# Antibody Fv variants against a Streptomyces DUF1918 domain-containing protein

Target, a DUF1918 domain-containing protein from Streptomyces: MTRSSMLHREHRWLGREVEDTATGRRGTLRAIAPDGDKPRPVAWLIPTGGGTEWTTDPASLANPAPLTPDTPPAS

Starting Fv, numbered sequentially along each chain: VH: EVQLVQSGAEVKKPGSSVKVSCKASGYTFTDYSMHWVRQAPGQGLEWIGEILPEDGGTNYNQKFKDRATLTVDKSTSTAYMELSSLRSEDTAVYYCARWEFHSPNLAGFDIWGQGTLVTVSS VL: DIQMTQSPSSVSASVGDRVTITCKASQGIYMGLAWYQQKPGKSPKLLIYATNKLASGVPSRFSDSGSGTDFTLTISSLQPEDFATYFCQQNFFVPDTFGGGTKVEIK

This is the structural model for those sequences.
């Protein structure tokens, strides 16, 4: 698979804090994008209090929070 | 009983605007996003956009982005879809439909309004 | 936009027949696939969501299989009330997109 075959995917909750139900954590959904050699793109989440991004299955996302004044709008 | 009740049929001239209402009852309005879908006569379904009532945040189908406006009034549990610069090809039945987002799995549109026929003709 | 290609466009079948309808997404949509039934003059009715979850009140003769891009709705034994048009939908990515529909008609 080449990077040119990957599409930027518009997720309805980009830029929102969401729940990752696979881990019980909440974070801001930054992107649906590749993670190395994985066969399909994953969800990239930024922890609310800072720290290391993690990845999860996009199908595990739930419970979007309202946008905060400091949250960049999704494009 | 959970219901979405839409405003009545409209006949419009090209270049005008229409605003369709969708009043929700029987559930907590802010627990579901509200979506708008249209169906031209004898045709399939086309998604217009969605609005999350809690903060008014929207996503639009790019096809409609410059002409469609989705709003809500939380105090009356009513969603609105306005479509401007109407053309004859906008003649369709317009539906509102709710979408649940608390589950880890994606939902479907489990409740639909009865539909609002908008006819655009000169 | 994710294109949903649904086939066949129509099926002529008898009560008791097994009917299959396919839906192909132009790219992966994870579990974000739903199926709707629509009868003339009525709003669509949700049959299946999240690929394999049966909506409330929908008979068990309706099922879906598939993943990624290729999905199949099956009606295991067609009943008189099942003559309708069926639509698939991807609802994981914006914009939501629908298949072109499959009309299931009495033979």
């Amino acid at each position: 698979m080449t990077r040119s075959s990957m599409l930027h995917r518009e997720h309805r909750w980009l830029g929102r804090e969401v729940e990752d139900t696979a881990t019980g954590r909440r974070g801001t959904l930054r992107a649906i994008a590749p993670d190395g050699d994985k066969p399909r793109p994953v969800a990239w989440l930024i922890p609310t209090g800072g720290g290391t991004e993690w990845t999860t299955d996009p199908a595990s996302l739930a419970n979007p929070a309202p946008l905060t004044p400091d949250t960049p709008p999704a494009s | 009983e959970v219901q979405l009740v839409q405003s009545g049929a409209e006949v419009k001239k090209p270049g005008s605007s229409v605003k369709v209402s969708c009043k929700a009852s029987g559930y907590t309005f802010t627990d579901y996003s509200m979506h708008w879908v249209r169906q031209a006569p004898g045709q399939g379904l086309e998604w217009i956009g969605e609005i999350l009532p809690e903060d008014g945040g929207t996503n639009y189908n790019q096809k409609f982005k410059d002409r469609a406006t989705l709003t809500v009034d939380k105090s009356t549990s009513t969603a609105y879809m306005e479509l401007s610069s109407l053309r004859s090809e906008d003649t369709a039945v317009y539906y509102c439909a709710r979408w649940e987002f608390h589950s880890p799995n994606l939902a479907g549109f489990d409740i639909w309004g009865q539909g609002t026929l908008v006819t655009v003709s000169s | 936009d994710i294109q949903m290609t649904q086939s066949p466009s129509s099926v002529s079948a008898s009560v008791g027949d097994r009917v299959t309808i396919t839906c192909k997404a132009s790219q992966g949509i994870y579990m974000g696939l739903a199926w709707y039934q629509q009868k003339p003059g009525k709003s669509p009715k949700l049959l299946i969501y999240a690929t394999n979850k049966l909506a409330s009140g929908v008979p068990s003769r309706f099922s879906d299989s598939g993943s990624g891009t290729d999905f199949t709705l099956t009606i295991s034994s067609l009943q008189p009330e099942d003559f309708a048009t069926y639509f698939c939908q991807q609802n994981f990515f914006v914009p939501d997109t629908f298949g072109g529909g499959t009309k299931v008609e009495i033979k």

All structures, and all gains, losses and ties in binding, were computed rather than measured.

## CDR-L3 and CDR-H3

The first design carried light Val94Arg, which was predicted to destabilize binding severely. In the starting Fv, this CDR-L3 valine rested against target Arg12 and formed a main-chain hydrogen bond with target Glu10. With arginine, the complex could not be modelled reliably, possibly because a long, positively charged side chain fitted poorly beside target Arg12. The starting Fv remained the baseline.

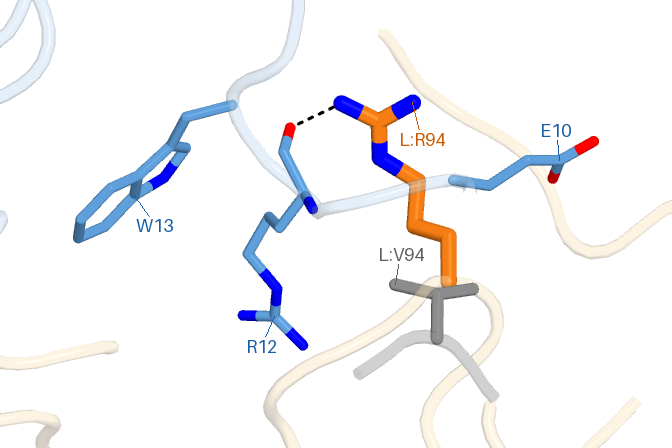
Light Val94Arg is shown with target Glu10, Arg12 and Trp13, with the old side chain in gray, the new one in orange and the target residues in blue. Throughout, dashed lines are the polar contacts of just the one model drawn; a bond that most other predictions lack is treated as absent in the text.

Applied to the baseline, heavy Asn105Lys was predicted to favor binding. Neither residue at this CDR-H3 position kept a steady contact with the target, although heavy Phe101 gained packing against target Ala65. An indirect effect on the loop was possible, but no contact of the lysine itself explained the gain. This design became the baseline.

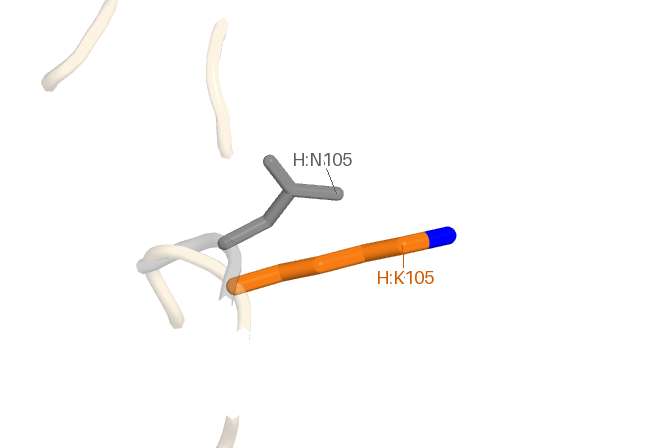
Heavy Asn105Lys is shown with the old binder laid onto the new pose and no target residue near enough to draw.

Light Val94Tyr was a large computed regression from the baseline and was not kept. The valine had packed against target Glu10 and Arg12, whereas the tyrosine design had no dependable binding mode. Because tyrosine is uncharged, repulsion alone could not account for both results at this position, and side-chain size or shape probably mattered as well.

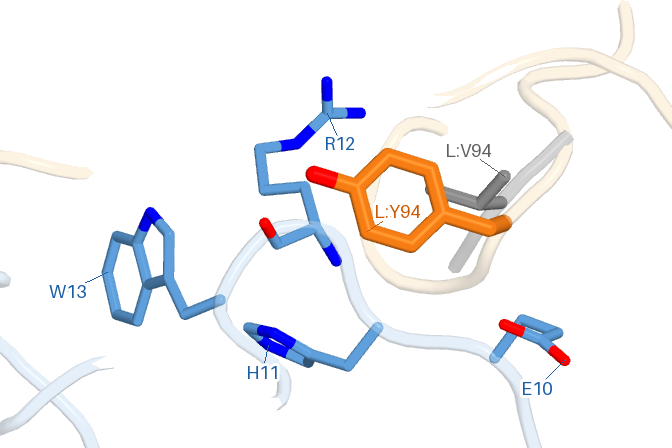
Light Val94Tyr is laid onto the earlier design's pose beside target Glu10, His11, Arg12 and Trp13.

The predicted affinity with light Asp96Ser trailed that of the baseline by a wide margin. This CDR-L3 aspartate had formed a salt bridge with target Arg12, and the serine design could not be placed on the target with confidence. A short, neutral hydroxyl side chain was presumably a poor replacement for a carboxylate facing arginine. The aspartate was retained.

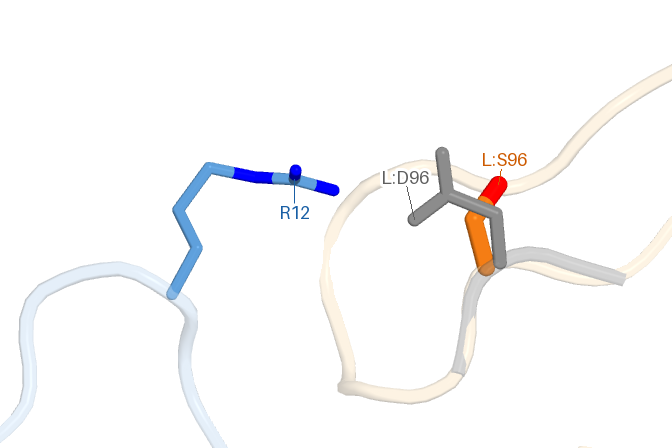
Light Asp96Ser is laid onto the earlier design's pose beside target Arg12.

## The heavy-chain loops

With heavy Glu54Arg and heavy Asn59Ile together, modelled binding worsened sharply. In CDR-H2, the glutamate had packed against target Pro66, and the asparagine had hydrogen-bonded to the backbone of target Arg12. No trustworthy complex emerged for the pair, which was dropped. Isoleucine cannot form a side-chain hydrogen bond, and the charge reversal may have been unwelcome in a loop facing target arginines, but the two effects could not be separated.

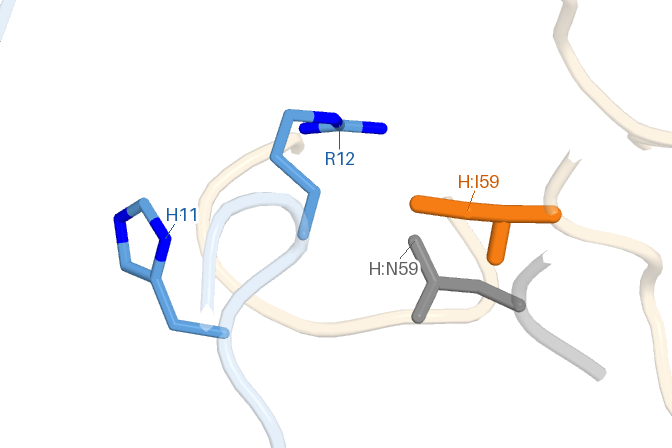
Heavy Asn59Ile is shown with target His11 and Arg12.

If tested, heavy Leu52Arg would be expected to come out far behind the baseline. The CDR-H2 leucine had only grazed target Arg16, yet its replacement left the binding mode unresolved. With so little packing to lose, the likelier cause was the added length and positive charge near target Arg12 and Arg16. The leucine stayed.

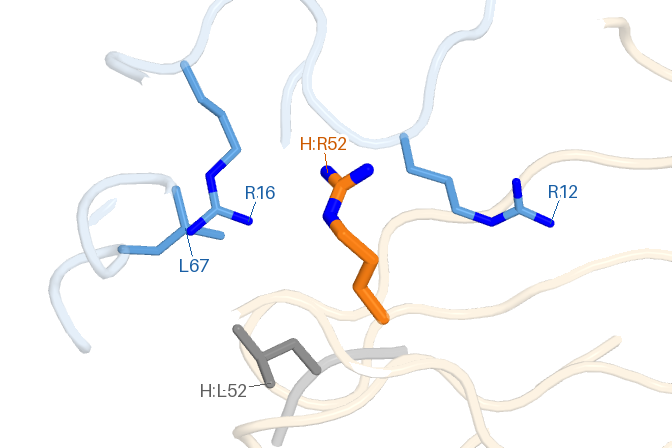
Heavy Leu52Arg is shown with target Arg12, Arg16 and Leu67.

The next design carried heavy Trp99Met, and the prediction was that it stabilized binding. Methionine packed against target Arg12, as the CDR-H3 tryptophan had. In addition, heavy Leu106 gained packing against target Arg12 and Trp13, and heavy Asp55 against target Pro66. Exchanging a rigid indole for a slimmer, flexible side chain may have let neighboring residues settle closer to the target. This design, which also carried heavy Asn105Lys, became the baseline.

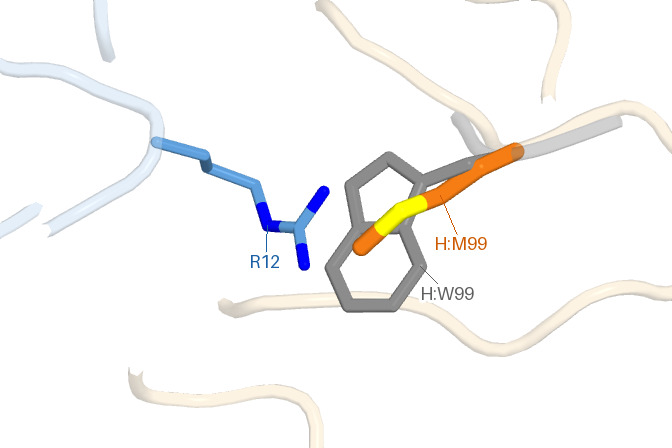
Heavy Trp99Met is shown with target Arg12.

Introduced into that baseline, heavy Asn59Gln was predicted to disfavor binding. Glutamine preserved the hydrogen bond to the backbone of target Arg12, but heavy Leu106 lost its packing against that arginine, and light Val94 no longer packed against target His11. Fitting an extra methylene behind the same hydrogen bond may have displaced this stretch of the target. The asparagine was kept.

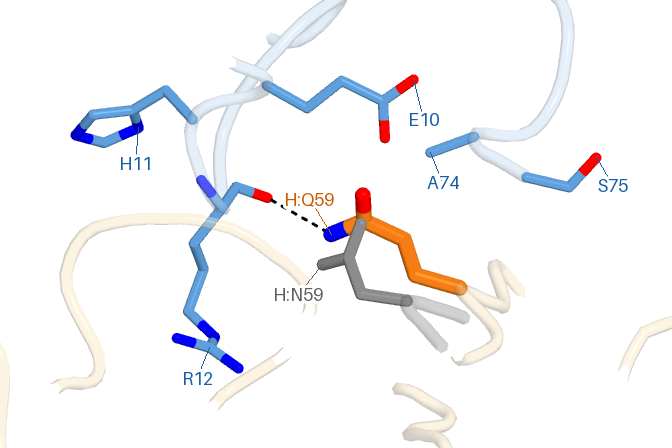
Heavy Asn59Gln is shown with target Glu10, His11, Arg12, Ala74 and Ser75.

Heavy Glu50Asp combined with heavy Asp55Phe was a steep predicted regression. Heavy Glu50 had packed against target Arg12 and formed a salt bridge with it. Heavy Asp55 had formed a salt bridge with target Arg16, packed against target Pro66 and Leu67, and hydrogen-bonded to the backbone of that leucine. The design yielded no credible complex and was set aside. Shortening one acid and removing the other plausibly disturbed both charge pairs, although neither substitution was assessed alone.

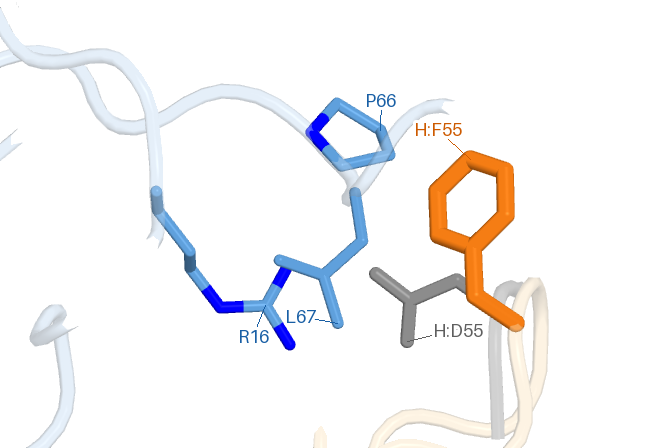
Heavy Asp55Phe is laid onto the earlier design's pose beside target Arg16, Pro66 and Leu67.

## Around target Arg12 and Pro64 to Pro66

The computed affinity with light Asn91Asp roughly equalled that of the baseline. Both residues at this CDR-L3 position hydrogen-bonded to target Arg12 through their own backbone, which may explain why the exchange of side chains mattered little. Another negative charge near the arginine brought no evident benefit, and the substitution was not carried forward.

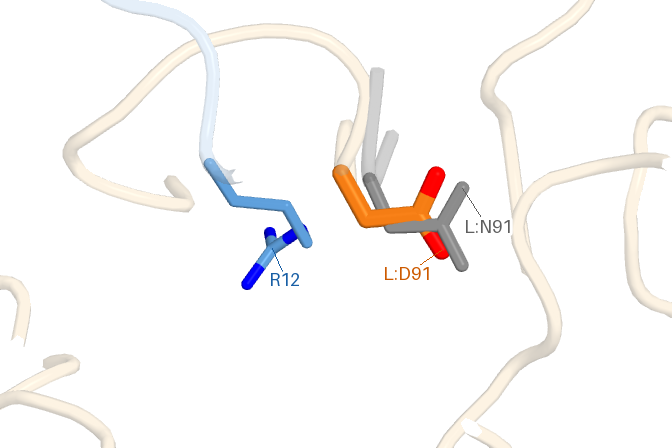
Light Asn91Asp is shown with target Arg12.

With heavy Phe101Met, predicted binding worsened. The CDR-H3 phenylalanine had lain across target Arg16, Pro64, Ala65 and Pro66. Of these, methionine packed only against Pro64, and it added a main-chain hydrogen bond with target Asn63. The pose shifted, bringing heavy Leu52 onto target Arg16 and light Tyr30 onto target Arg40, while light Val94 lost packing against target Glu10 and His11. A flat ring appeared to cover this proline-rich surface better than a flexible chain, and the phenylalanine was retained.

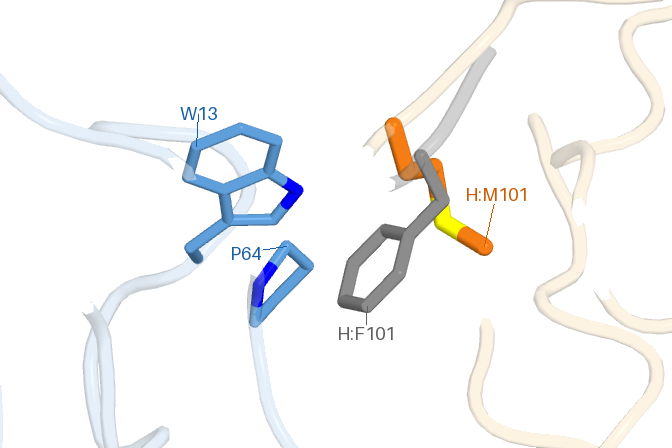
Heavy Phe101Met is shown near target Trp13 and Pro64, with the old binder laid onto the new pose.

In a test, light Asp96Tyr would be expected to fall behind the baseline. Tyrosine merely brushed target Arg12 where aspartate had formed a salt bridge, and heavy Glu50 also lost its salt bridge and packing with that arginine. Elsewhere, heavy Phe101 gained packing against target Trp13 and light Phe92 against target Ala59, and light Tyr30 hydrogen-bonded to target Asp57. These gains evidently did not compensate. Like the serine design, this one suggested a need for the charge of light Asp96, which stayed in place.

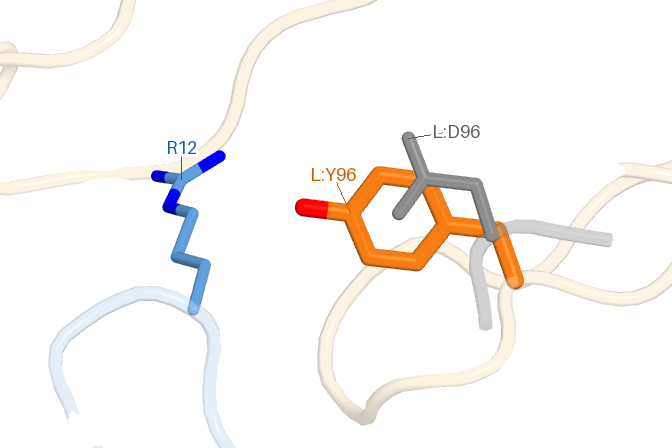
Light Asp96Tyr is shown with target Arg12.

A design pairing heavy Gly57Ser with heavy Phe101Tyr was computed to be strongly destabilizing for binding. The CDR-H2 glycine had made only glancing contact with target Arg16 and Leu67, and serine added a hydrogen bond to the arginine. Tyrosine, however, kept only target Pro64 from the surface that phenylalanine had covered. Packing was also lost between heavy Leu106 and target Arg12, and between light Val94 and target Glu10 and His11. Either new hydroxyl could have disturbed the fit near target Arg16, and neither substitution was kept.

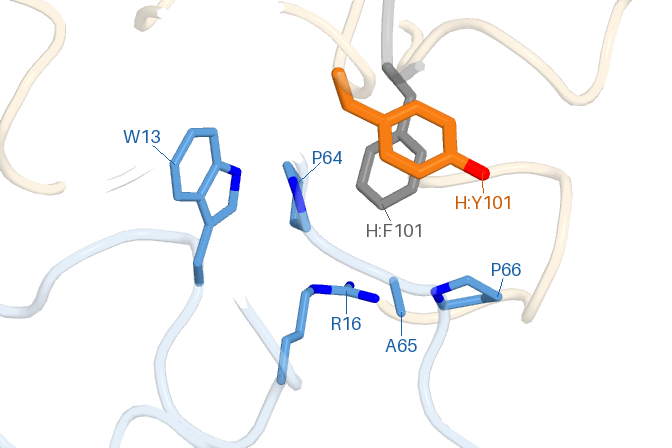
Heavy Phe101Tyr is shown with target Trp13, Arg16, Pro64, Ala65 and Pro66.

Applied together to the baseline, heavy Glu50Gln and heavy Phe101Asp were predicted to disfavor binding greatly. No well-defined complex was obtained. The first substitution neutralized a salt-bridge partner of target Arg12, and the second put a small acid where a ring had covered the largely nonpolar target Pro64, Ala65 and Pro66. Either might have been responsible, and the baseline was unchanged.

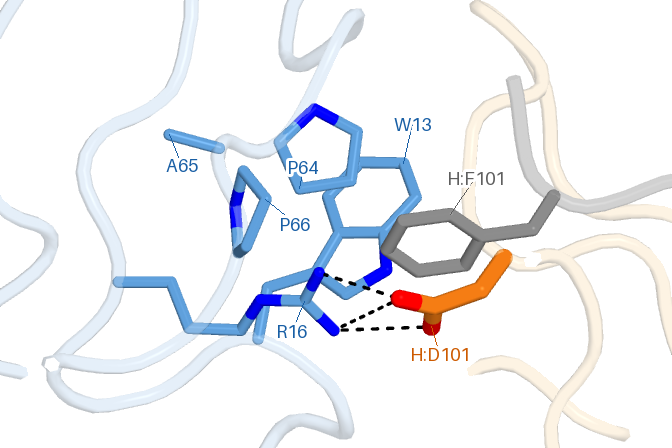
Heavy Phe101Asp is shown with target Trp13, Arg16, Pro64, Ala65 and Pro66.

Heavy Met99Glu with heavy His102Trp was a major regression in modelled binding. Glutamate replaced the methionine's packing against target Arg12 with a salt bridge. Tryptophan packed against target Pro64, Ala65 and Pro66, where histidine had scarcely reached the last of these. The binder also moved: heavy Ser33 hydrogen-bonded to target Arg12, heavy Phe101 left target Ala65 and Pro66 for target Arg12 and Trp13, and heavy Asp55 lost its packing against target Pro66. The tryptophan may have competed with heavy Phe101 for the same surface, or the glutamate may have crowded the acids already around target Arg12. Despite its new contacts, the pair was not adopted.

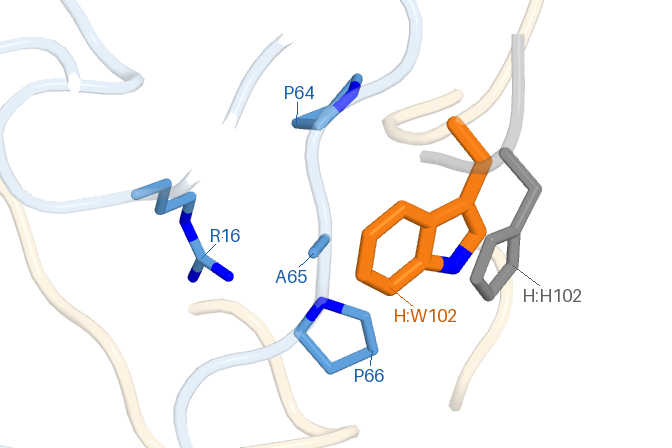
Heavy His102Trp is shown with target Arg16, Pro64, Ala65 and Pro66.

## CDR-L3 along target Glu10 to Arg12, and the edge of CDR-H3

The affinity predicted for light Val94Trp fell far short of the baseline's. Tryptophan kept the main-chain hydrogen bond with target Glu10 and the packing against target Glu10 and Arg12, but not against target His11. Light Phe92 gained a main-chain hydrogen bond with target Arg12, while heavy Glu50 lost its packing against that arginine and heavy Asn59 lost its hydrogen bond to it. As with arginine and tyrosine, the side chain was probably too large for the site, and it was not retained.

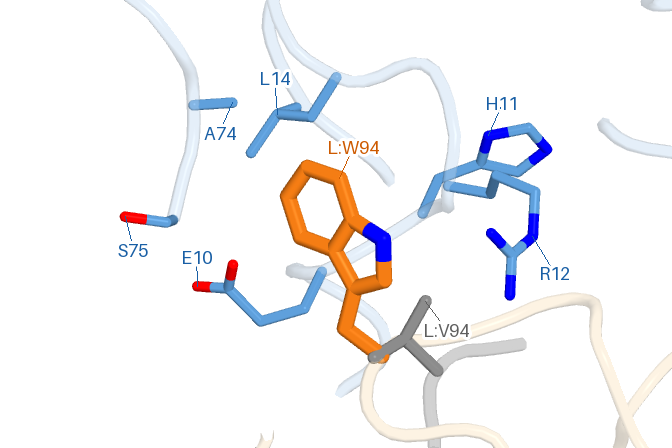
Light Val94Trp is shown with target Glu10, His11, Arg12, Leu14, Ala74 and Ser75.

With light Phe92Gln, computed binding weakened. The phenylalanine had packed against target His11 and Pro58. Glutamine instead hydrogen-bonded to the histidine and made a main-chain hydrogen bond with target Arg12. The backbone of light Gly28 also bonded to target Arg9, and light Phe93 gained packing against target His11. However, heavy Leu106 came away from target Arg12, and light Val94 from target His11 and Arg12. The added polar contacts seemed not to repay the lost nonpolar packing, and the baseline stood.

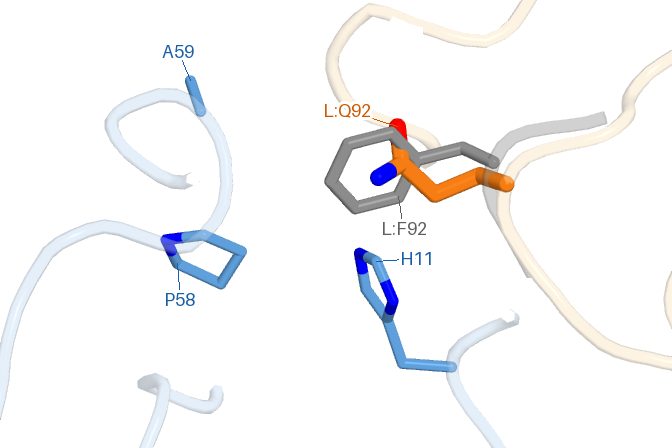
Light Phe92Gln is shown with target His11, Pro58 and Ala59.

If tested, heavy Pro104Thr together with light Val94Leu would be expected to come out ahead of the baseline. Threonine, like the CDR-H3 proline, only skimmed target Leu61, Ala62 and Asn63. Leucine kept the valine's main-chain hydrogen bond with target Glu10 and its packing against target Glu10, His11 and Arg12. The unchanged contacts did not explain the gain. Leucine may have filled its site more fully, or threonine may have relaxed the loop, but neither could be credited alone. Both were carried forward.

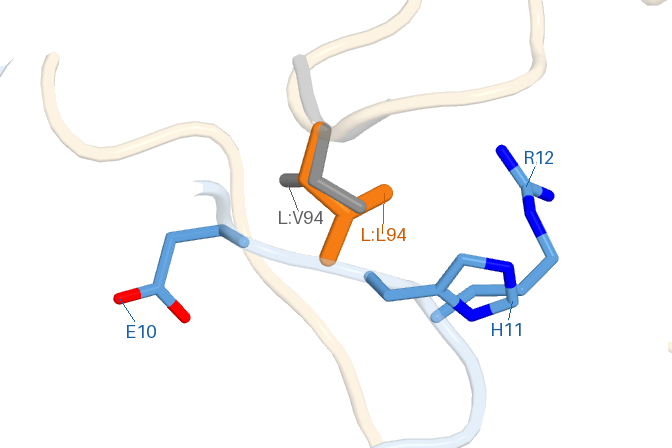
Light Val94Leu is shown with target Glu10, His11 and Arg12.

## The interface as a whole

The best design overall combined heavy Trp99Met, heavy Pro104Thr, heavy Asn105Lys and light Val94Leu. It was predicted to bind far better than the starting Fv, and its interface was modelled with moderate confidence.

Final Fv: VH: EVQLVQSGAEVKKPGSSVKVSCKASGYTFTDYSMHWVRQAPGQGLEWIGEILPEDGGTNYNQKFKDRATLTVDKSTSTAYMELSSLRSEDTAVYYCARMEFHSTKLAGFDIWGQGTLVTVSS VL: DIQMTQSPSSVSASVGDRVTITCKASQGIYMGLAWYQQKPGKSPKLLIYATNKLASGVPSRFSDSGSGTDFTLTISSLQPEDFATYFCQQNFFLPDTFGGGTKVEIK

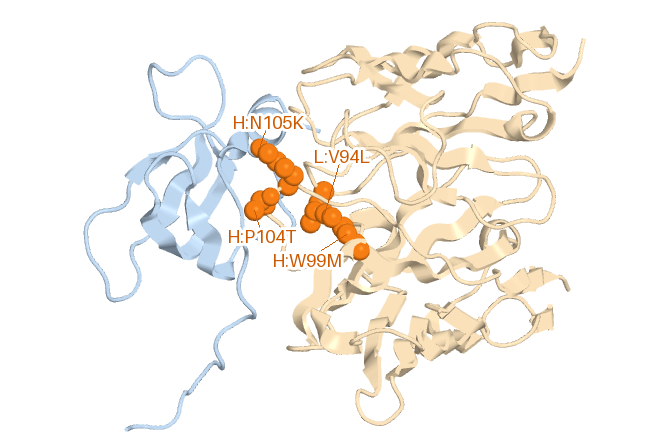
The whole final complex is shown with the target in pale blue, the binder in pale orange and the side chains that differ from the start as orange spheres.

The predictions favored a binder organized around target Arg12, with acidic side chains at heavy 50 and light 96 to pair with its charge and an asparagine at heavy 59 to reach its backbone. Nonpolar packing from heavy Leu106 and heavy 99, where methionine was preferred to tryptophan, completed that site. Heavy Asp55 supplied a similar acidic partner for target Arg16. Phenylalanine was the preferred residue among those tried at heavy 101, over target Pro64 to Pro66, and at light 92, against target His11 and Pro58. Light 94 was best served by a medium-sized aliphatic residue, either valine or, alongside heavy Thr104, leucine.

The predictions argued against placing arginine beside the target's arginines, putting large side chains at light 94, removing the existing salt bridges, or trading aromatic packing for hydrogen bonds. They favored substitutions that preserved the fit around target Arg12 over those that added contacts at its expense.